Q: The target, a plasmid stabilization protein, offers a strand with backbone groups to satisfy, beside helices that mix greasy and charged side chains. How does a nanobody suit both?

The target is: MKIRYSKTALKFLNKLDKKSVSRIVSGIEGLTQKPPVGDIKVMQGLQDGTMRLRVGGWRVIYRYTEENKLEVLLVLEIGNRGDIYK

The starting nanobody is: QVQLVESGGGMVQPGGSLRLSCAASGFTFSDYWMSWVRRAPGKGPEWVSVILWSDQSMSYADSVEGRFTISRDNAKNTLYLQMNSLKPEDTALYYCARNKGYSLETDFDYWGQGTQVTVSS

Backbone model:
């Protein structure tokens, strides 16, 4: 399964060090396993298949889709897991 | 010592396909994100696509999404770009570039010589 990252998701990763980026990307890659691996939750109030993965202090907003008869994981957004104290 | 060598360019009619290759040497290929960047005549560089450390994770510019496919083979130290449904607007010199950072807008520290793609009837 291929993973396509939005520009917004990649821009967030630019703020992080290599170890943090590697942890997030590795966590996202676990979502392509059968069954998917990770701390996964369905987004409340959405019925479009949008899901949330937690990786430490970060969250990943994603969904599965089909493109050219192939399943694709779309990474829509990556952000902090709520308010982070300054 | 870092070398990036592109190949696979050529002339093709609109709607045609080409597959570009980039042979990498002089560094640990799998440690770096890799990009395709193109330069049309009389224009500045335009980012086309990036692939992360594995062949699994990538992103595309809106202008090529659905038509181009980036891939990599870390065992062969090779980056690829499959270009389908080519348009005259895709005419450019295509470069293989090594990403310095982890973002689309991060500087590229090494480029190849480029391979020319020309889409004309």
């Amino acid at each position: 399964m291929k993973i396509r990252y939005s520009k917004t998701a990649l821009k967030f990763l630019n703020k992080l060090d290599k170890k943090s980026v590697s942890r997030i990307v590795s966590g996202i890659e676990g979502l392509t396993q059968k069954p998917p691996v990770g701390d996964i939750k369905v987004m409340q109030g959405l019925q479009d298949g949008t899901m949330r993965l937690r990786v430490g202090g970060w969250r990943v907003i994603y969904r599965y889709t089909e493109e050219n008869k192939l399943e694709v994981l779309l990474v829509l957004e990556i952000g902090n897991r709520g308010d982070i104290y300054k | 010592q870092v070398q990036l060598v592109e190949s696979g360019g050529g002339m093709v009619q609109p709607g045609g396909s080409l597959r570009l290759s980039c042979a990498a040497s002089g560094f640990t290929f799998s440690d770096y994100w890799m990009s395709w960047v193109r330069r049309a005549p009389g224009k500045g560089p335009e980012w086309v696509s990036v692939i992360l450390w594995s062949d699994q994770s990538m992103s595309y510019a809106d202008s090529v999404e659905g038509r181009f496919t980036i891939s990599r083979d870390n065992a062969k130290n090779t980056l690829y770009l499959q270009m389908n449904s080519l348009k005259p607007e895709d005419t450019a010199l295509y470069y293989c570039a090594r990403n310095k950072g982890y973002s689309l807008e991060t500087d590229f520290d090494y480029w190849g010589q480029g391979t020319q793609v020309t889409v004309s009837s």

A: Comparing each candidate with the incumbent, the best design so far, gives some clues. Every structure and binding verdict here is computed rather than measured. Numbering runs sequentially along each chain, not by an antibody scheme.

Q: Would Q56I, in CDR2, make a stronger or a weaker candidate?

A: Stronger, by prediction, so it becomes the incumbent. Glutamine hydrogen-bonds to target T32 and the M1 backbone. Isoleucine gives those up, keeps the backbone pairing and packing with target I3, and rests against target E29, which also gains a hydrogen bond from binder S57. The new contacts apparently outweigh the old.

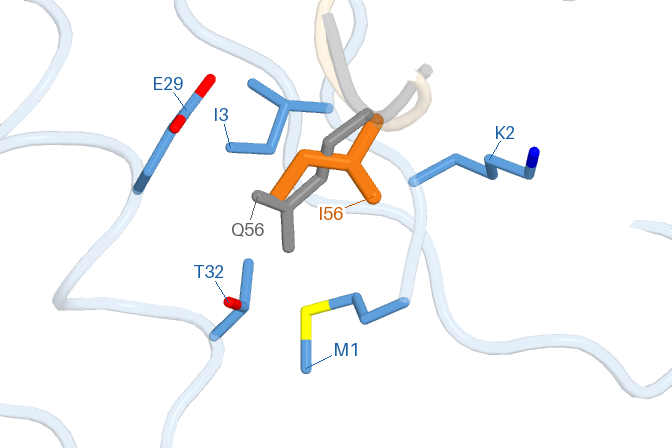
Q56I is shown with the old side chain gray, the new one orange, and target M1, K2, I3, E29 and T32 blue. These views use one predicted model apiece and draw its polar contacts as dashes; the text follows the consensus of the predictions, so the two can differ.

Q: Is D55Y, next door, predicted to be an improvement?

A: No, a large step backward. Aspartate holds target K2 through a salt bridge and a backbone hydrogen bond. Tyrosine finds no lasting partner, which suggests the negative charge matters.

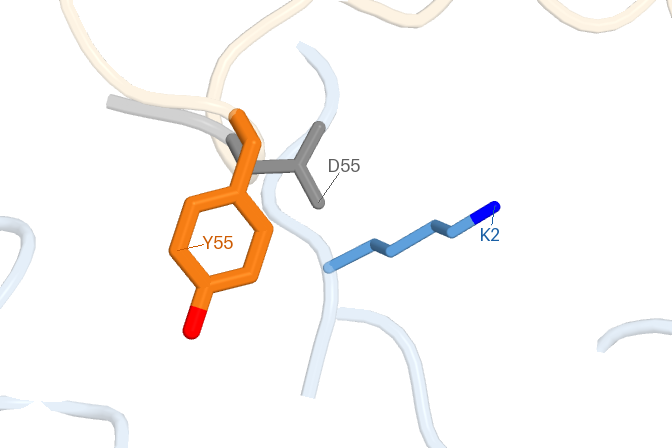
D55Y is shown beside target K2.

Q: Is S54T, also in CDR2, likely to gain or lose affinity?

A: Neither; predicted affinity holds, and serine stays. Both hydroxyls hydrogen-bond to target E29, and threonine's added packing there brings no evident benefit.

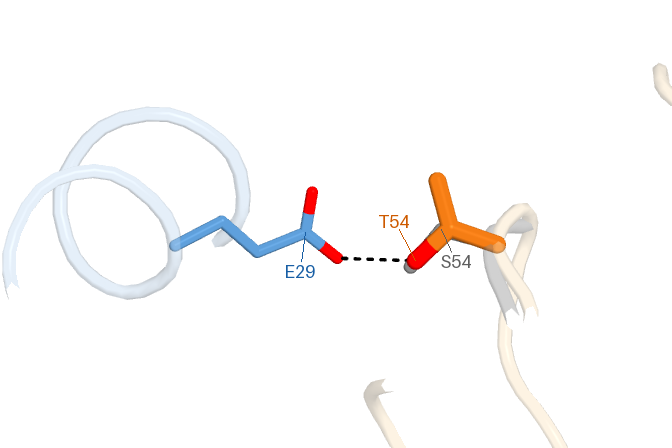
S54T is shown beside target E29.

Q: Does W53T, in the same loop, strengthen or weaken binding?

A: It is predicted to weaken it. Tryptophan covers V21, S22 and V25 on a target helix, which threonine seems too small to reach. Binder W33 also shifts from target V21 to L13, and binder D55 loses its salt bridge.

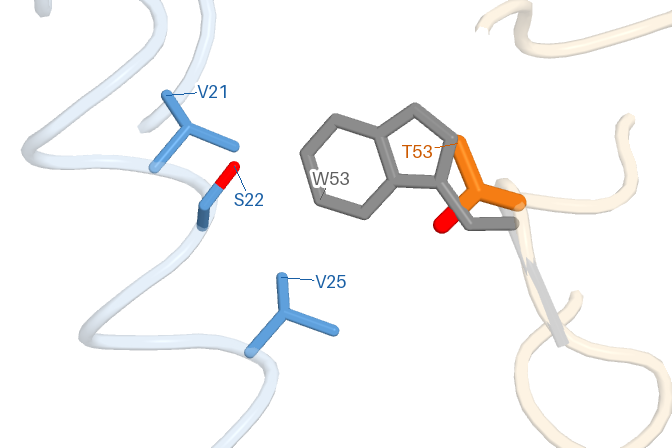
W53T is shown with target V21, S22 and V25.

Q: Would D31S, S57E and S103T together, one in each CDR, bind more weakly or more strongly?

A: Far more weakly, the prediction says, with no reliable placement on the target. In the incumbent, D31 and S103 only graze target K18 and N14, respectively, while S57 hydrogen-bonds to target Y5 and E29. A glutamate there might repel E29, but no substitution can be blamed alone.

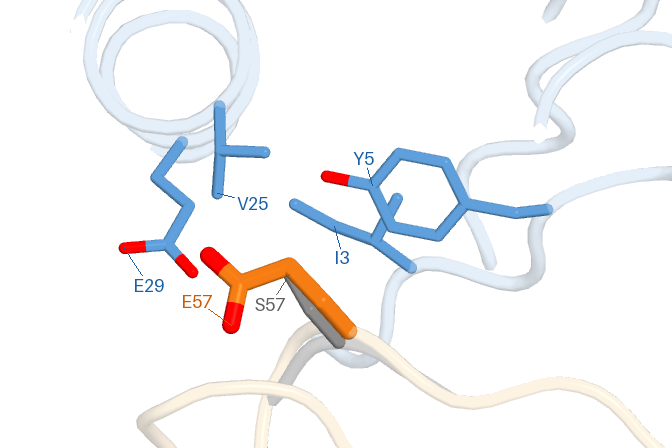
S57E, laid onto the incumbent's pose, is shown with target I3, Y5, V25 and E29.

Q: Which binds more tightly, S57H or the incumbent?

A: The incumbent is expected to. Histidine keeps both of serine's hydrogen bonds and extends its packing from target Y5 to I3, V25 and E29. However, binder L52 and W53 lose target V25, and binder S54 loses its bond to E29. The ring probably crowds its neighbours.

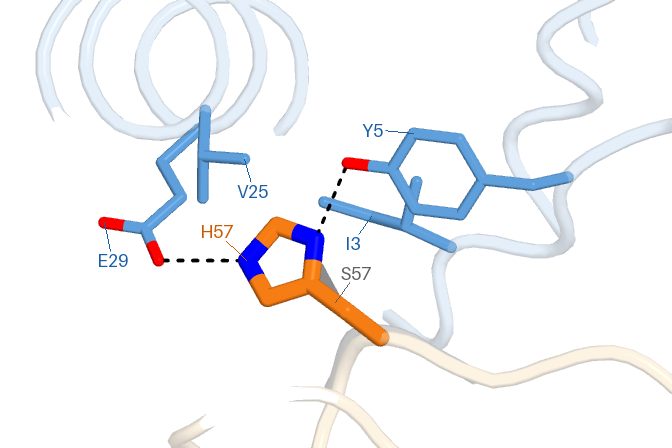
S57H is shown among target I3, Y5, V25 and E29.

Q: Would Y102F, in CDR3, be a stronger or a weaker candidate?

A: Stronger, as modelled, and it joins Q56I in the incumbent. Both rings lie against target K18 and V21, so the contacts leave the gain unexplained. Perhaps the hydroxyl is costly to bury without a partner.

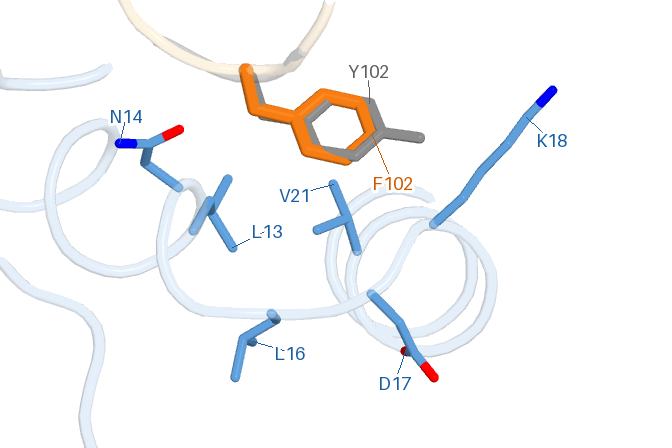
Y102F is shown with target L13, N14, K18 and V21.

Q: Is I56T a predicted improvement on that?

A: No, a long step back. Backbone pairing with target I3 survives, but the packing against target E29 goes, as do binder S57's hydrogen bonds to target Y5 and E29. Sharing isoleucine's branched shape is evidently not enough.

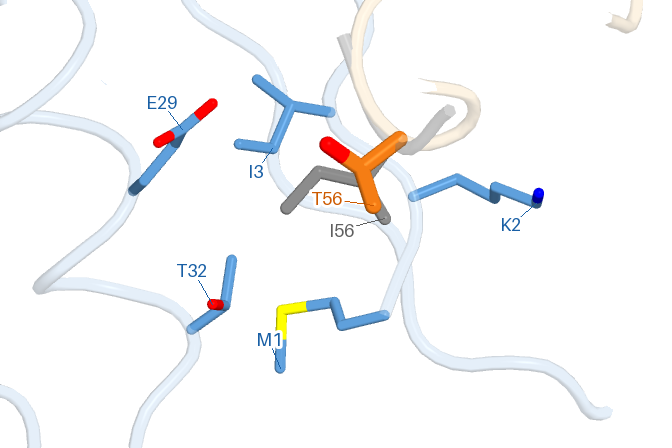
I56T is shown near target I3, E29 and T32.

Q: Would restoring glutamine, I56Q, gain or lose affinity?

A: It is expected to lose affinity. The bonds to target M1 and T32 return, while target E29 loses both isoleucine's packing and its bond from binder S57. Isoleucine thus beats glutamine with either ring at binder position 102.

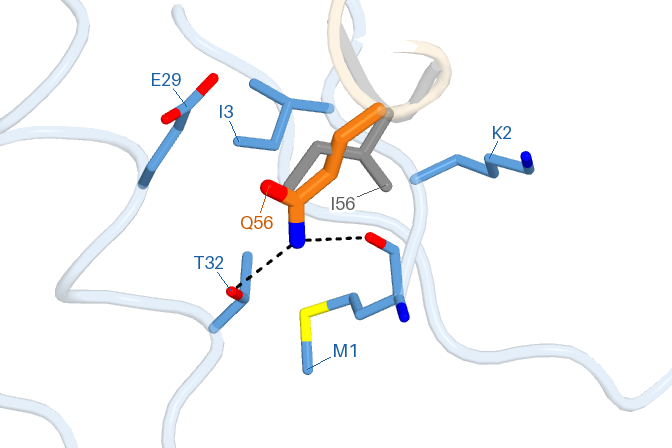
I56Q is shown near target M1, I3, E29 and T32.

Q: Is M58T, in CDR2, predicted to strengthen or weaken binding?

A: To weaken it greatly. Both residues pair with the backbone of target I3 and Y5, and threonine even adds a hydrogen bond to the I3 backbone. It lacks methionine's packing against target K2, however, which seems to be worth more.

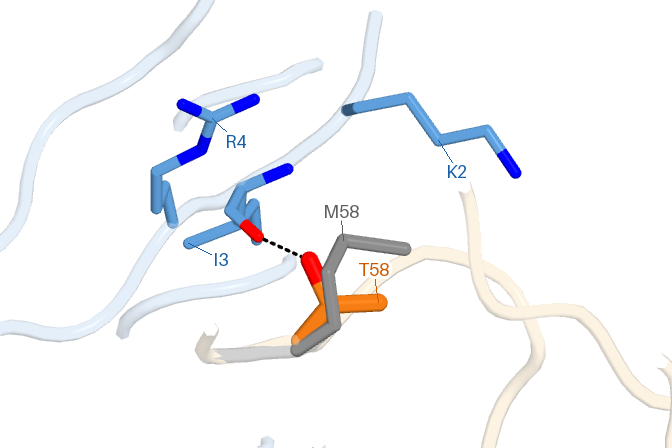
M58T is shown along target K2, I3 and R4.

Q: Would I56W bind more weakly than the incumbent, or more strongly?

A: Much more weakly, by prediction. Tryptophan keeps the backbone pairing, touches target K2, I3 and E29, and hydrogen-bonds to E29, while binder M58 reaches target R4. Yet binder W33 loses target V21, L52 loses target V25, and S54 loses its bond to target E29. The bulk may lever the nanobody away from the helix.

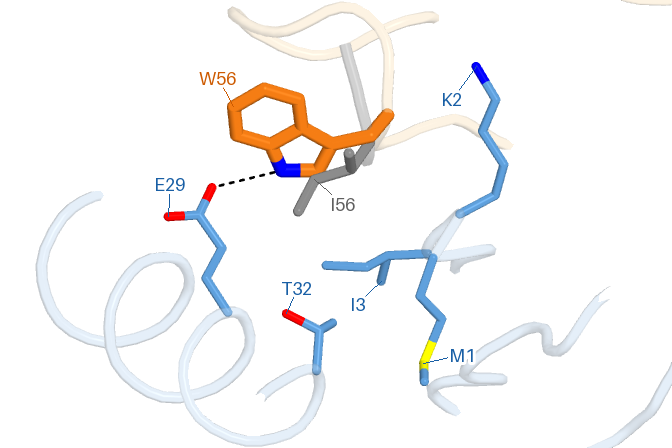
I56W is shown with target K2, I3 and E29.

Q: Which binds more tightly, the incumbent or a candidate with S54D and S59N in CDR2 and S103T in CDR3?

A: The incumbent, by a wide computed margin; the candidate has no dependable bound arrangement. The serines hydrogen-bond to target E29, the Y5 backbone and N14, respectively, the last through the binder's backbone. Aspartate beside E29 could be repelled, though its effect is not isolated.

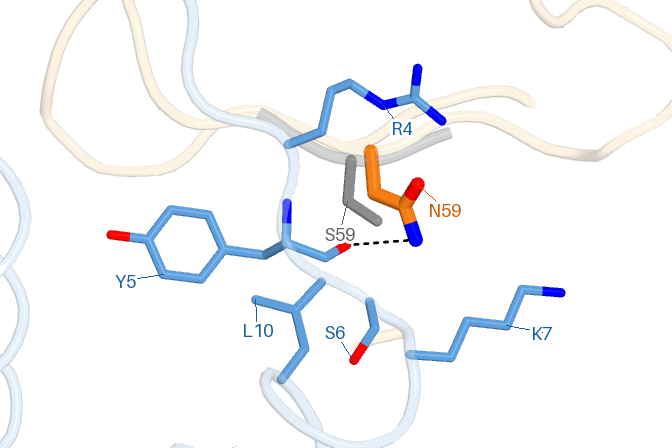
S59N is shown with target R4, Y5, S6, K7 and L10.

Q: Do S57T, F102L and S103G make a stronger or a weaker candidate?

A: Far weaker in the prediction, and how it would dock is unclear. The set adds a branch beside target Y5, removes the ring against target K18 and V21, and may loosen CDR3 near target N14. Any of these could contribute.

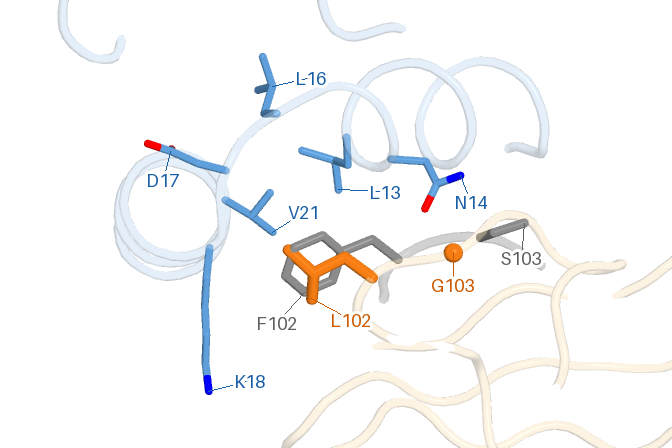
F102L and S103G are shown with target L13, N14, K18 and V21.

Q: Is S59I alone predicted to be an improvement?

A: No, a major setback. Isoleucine keeps contact with target Y5 and reaches L10, but cannot make serine's hydrogen bond to the Y5 backbone. Leaving that backbone group unsatisfied is the likely cost.

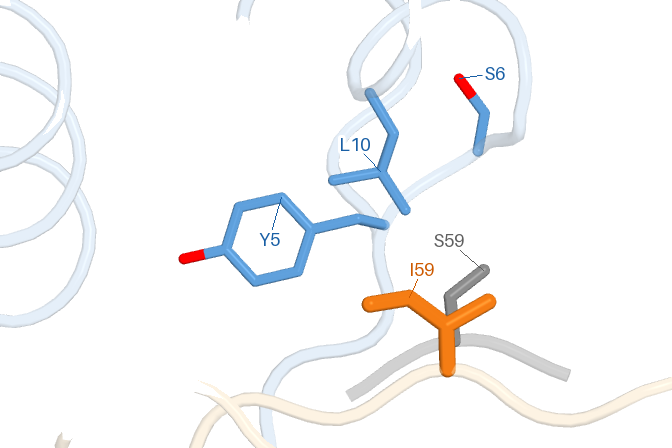
S59I is shown beside target Y5, S6 and L10.

Q: Are L52Y, S54K and S59W, all in CDR2, likely to gain or lose affinity?

A: A heavy loss is predicted, with no trustworthy complex to inspect. Leucine sits against target Y5 and V25, and the serines bond to target E29 and the Y5 backbone. Enlarging all three may overfill the interface, even though lysine could in principle pair with E29.

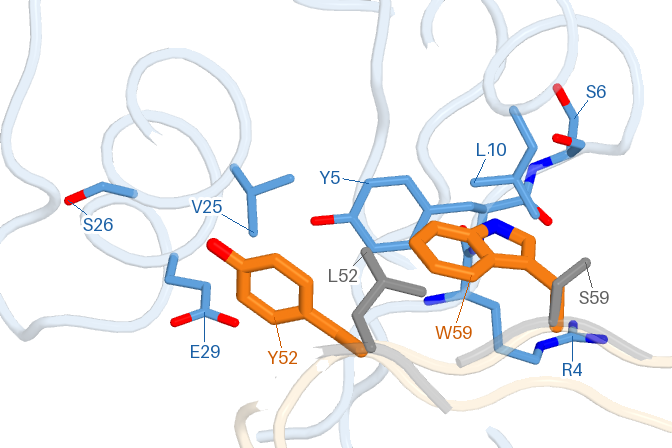
S59W and L52Y, laid onto the incumbent's pose, are shown with target Y5, L10, V25 and E29.

Q: Does I56N, with L104H and F108L in CDR3, strengthen or weaken binding?

A: It is predicted to strengthen it, and all three are kept. Asparagine retains only the backbone pairing with target I3, and binder S57 loses its hydrogen bonds. Histidine stays against target K7 but leaves L10, while binder position 108 makes no stable target contact either way.

Meanwhile, binder F102 gains packing against target L13 and a backbone hydrogen bond to N14. Binder S103 loses its own backbone bond to N14 but settles against target L10. A better-seated CDR3 may outweigh the CDR2 losses, though no single substitution can take the credit.

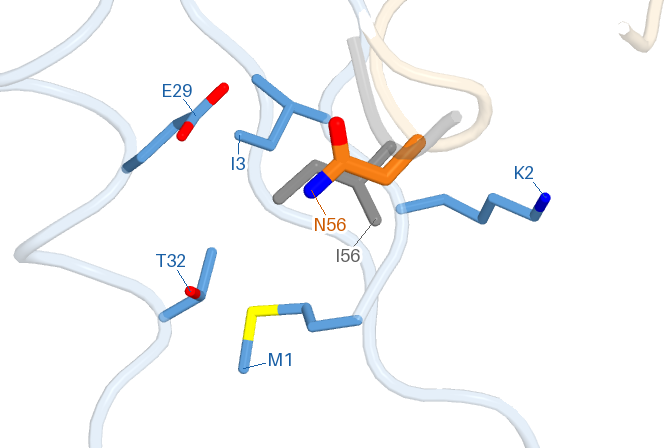
I56N is shown near target M1, K2, I3, E29 and T32.

Q: Would W53L, M58R and S59T, in CDR2, bind more weakly or more strongly?

A: Far more weakly, as computed, with no convincing bound position. Leucine offers less surface than the tryptophan spanning target K18, V21, S22 and V25. Arginine brings positive charge near target K2, and threonine adds a branch beside target Y5. Each is a plausible cause.

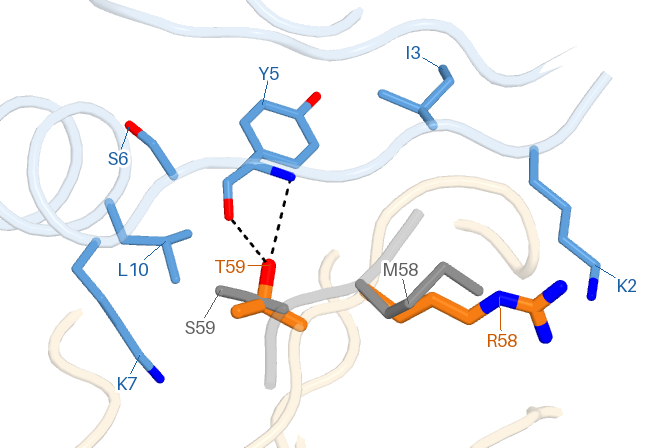
M58R and S59T are shown with target K2, I3, Y5 and L10.

Q: Which design ranks best overall?

A: The one carrying Q56N, Y102F, L104H and F108L relative to the start. Its predicted binding is far better than the start's, and its interface is modelled with confidence.

Its sequence is: QVQLVESGGGMVQPGGSLRLSCAASGFTFSDYWMSWVRRAPGKGPEWVSVILWSDNSMSYADSVEGRFTISRDNAKNTLYLQMNSLKPEDTALYYCARNKGFSHETDLDYWGQGTQVTVSS

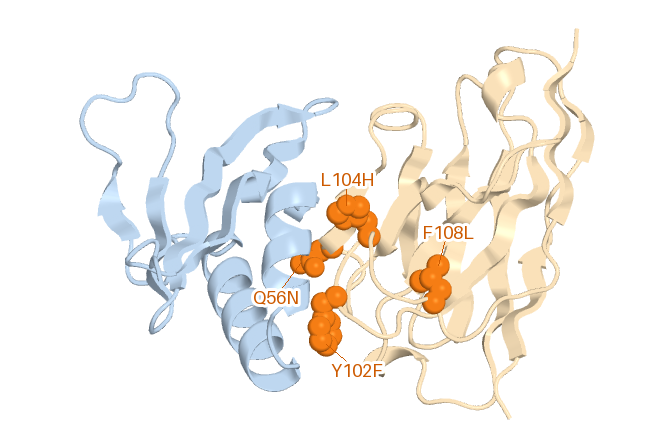
The whole final complex shows the target pale blue, the binder pale orange, and side chains that differ from the start as orange spheres.

Q: What does this target want from a binder?

A: The predictions favor a CDR2 whose backbone, at positions 56 and 58, pairs with target I3 and Y5. Around that pairing they favor acidic D55 and long, nonpolar M58 against target K2, and small hydroxyl side chains at binder positions 54, 57 and 59. Framework D62 and E65 add salt bridges to target K7 and R4, though neither is varied here.

On the helices, they favor broad hydrophobic cover from binder W53 and F102, supported by W33 and L52, with phenylalanine preferred to tyrosine at 102. At binder position 56, isoleucine leads the single substitutions, while asparagine is seen only alongside H104 and L108.

They disfavor bulky rings at binder positions 56 and 57, threonine at 53, 56 or 58, and losing the charge at 55 or the hydrogen bond at 59. Added contacts at one position tend not to help when neighbouring residues lose theirs.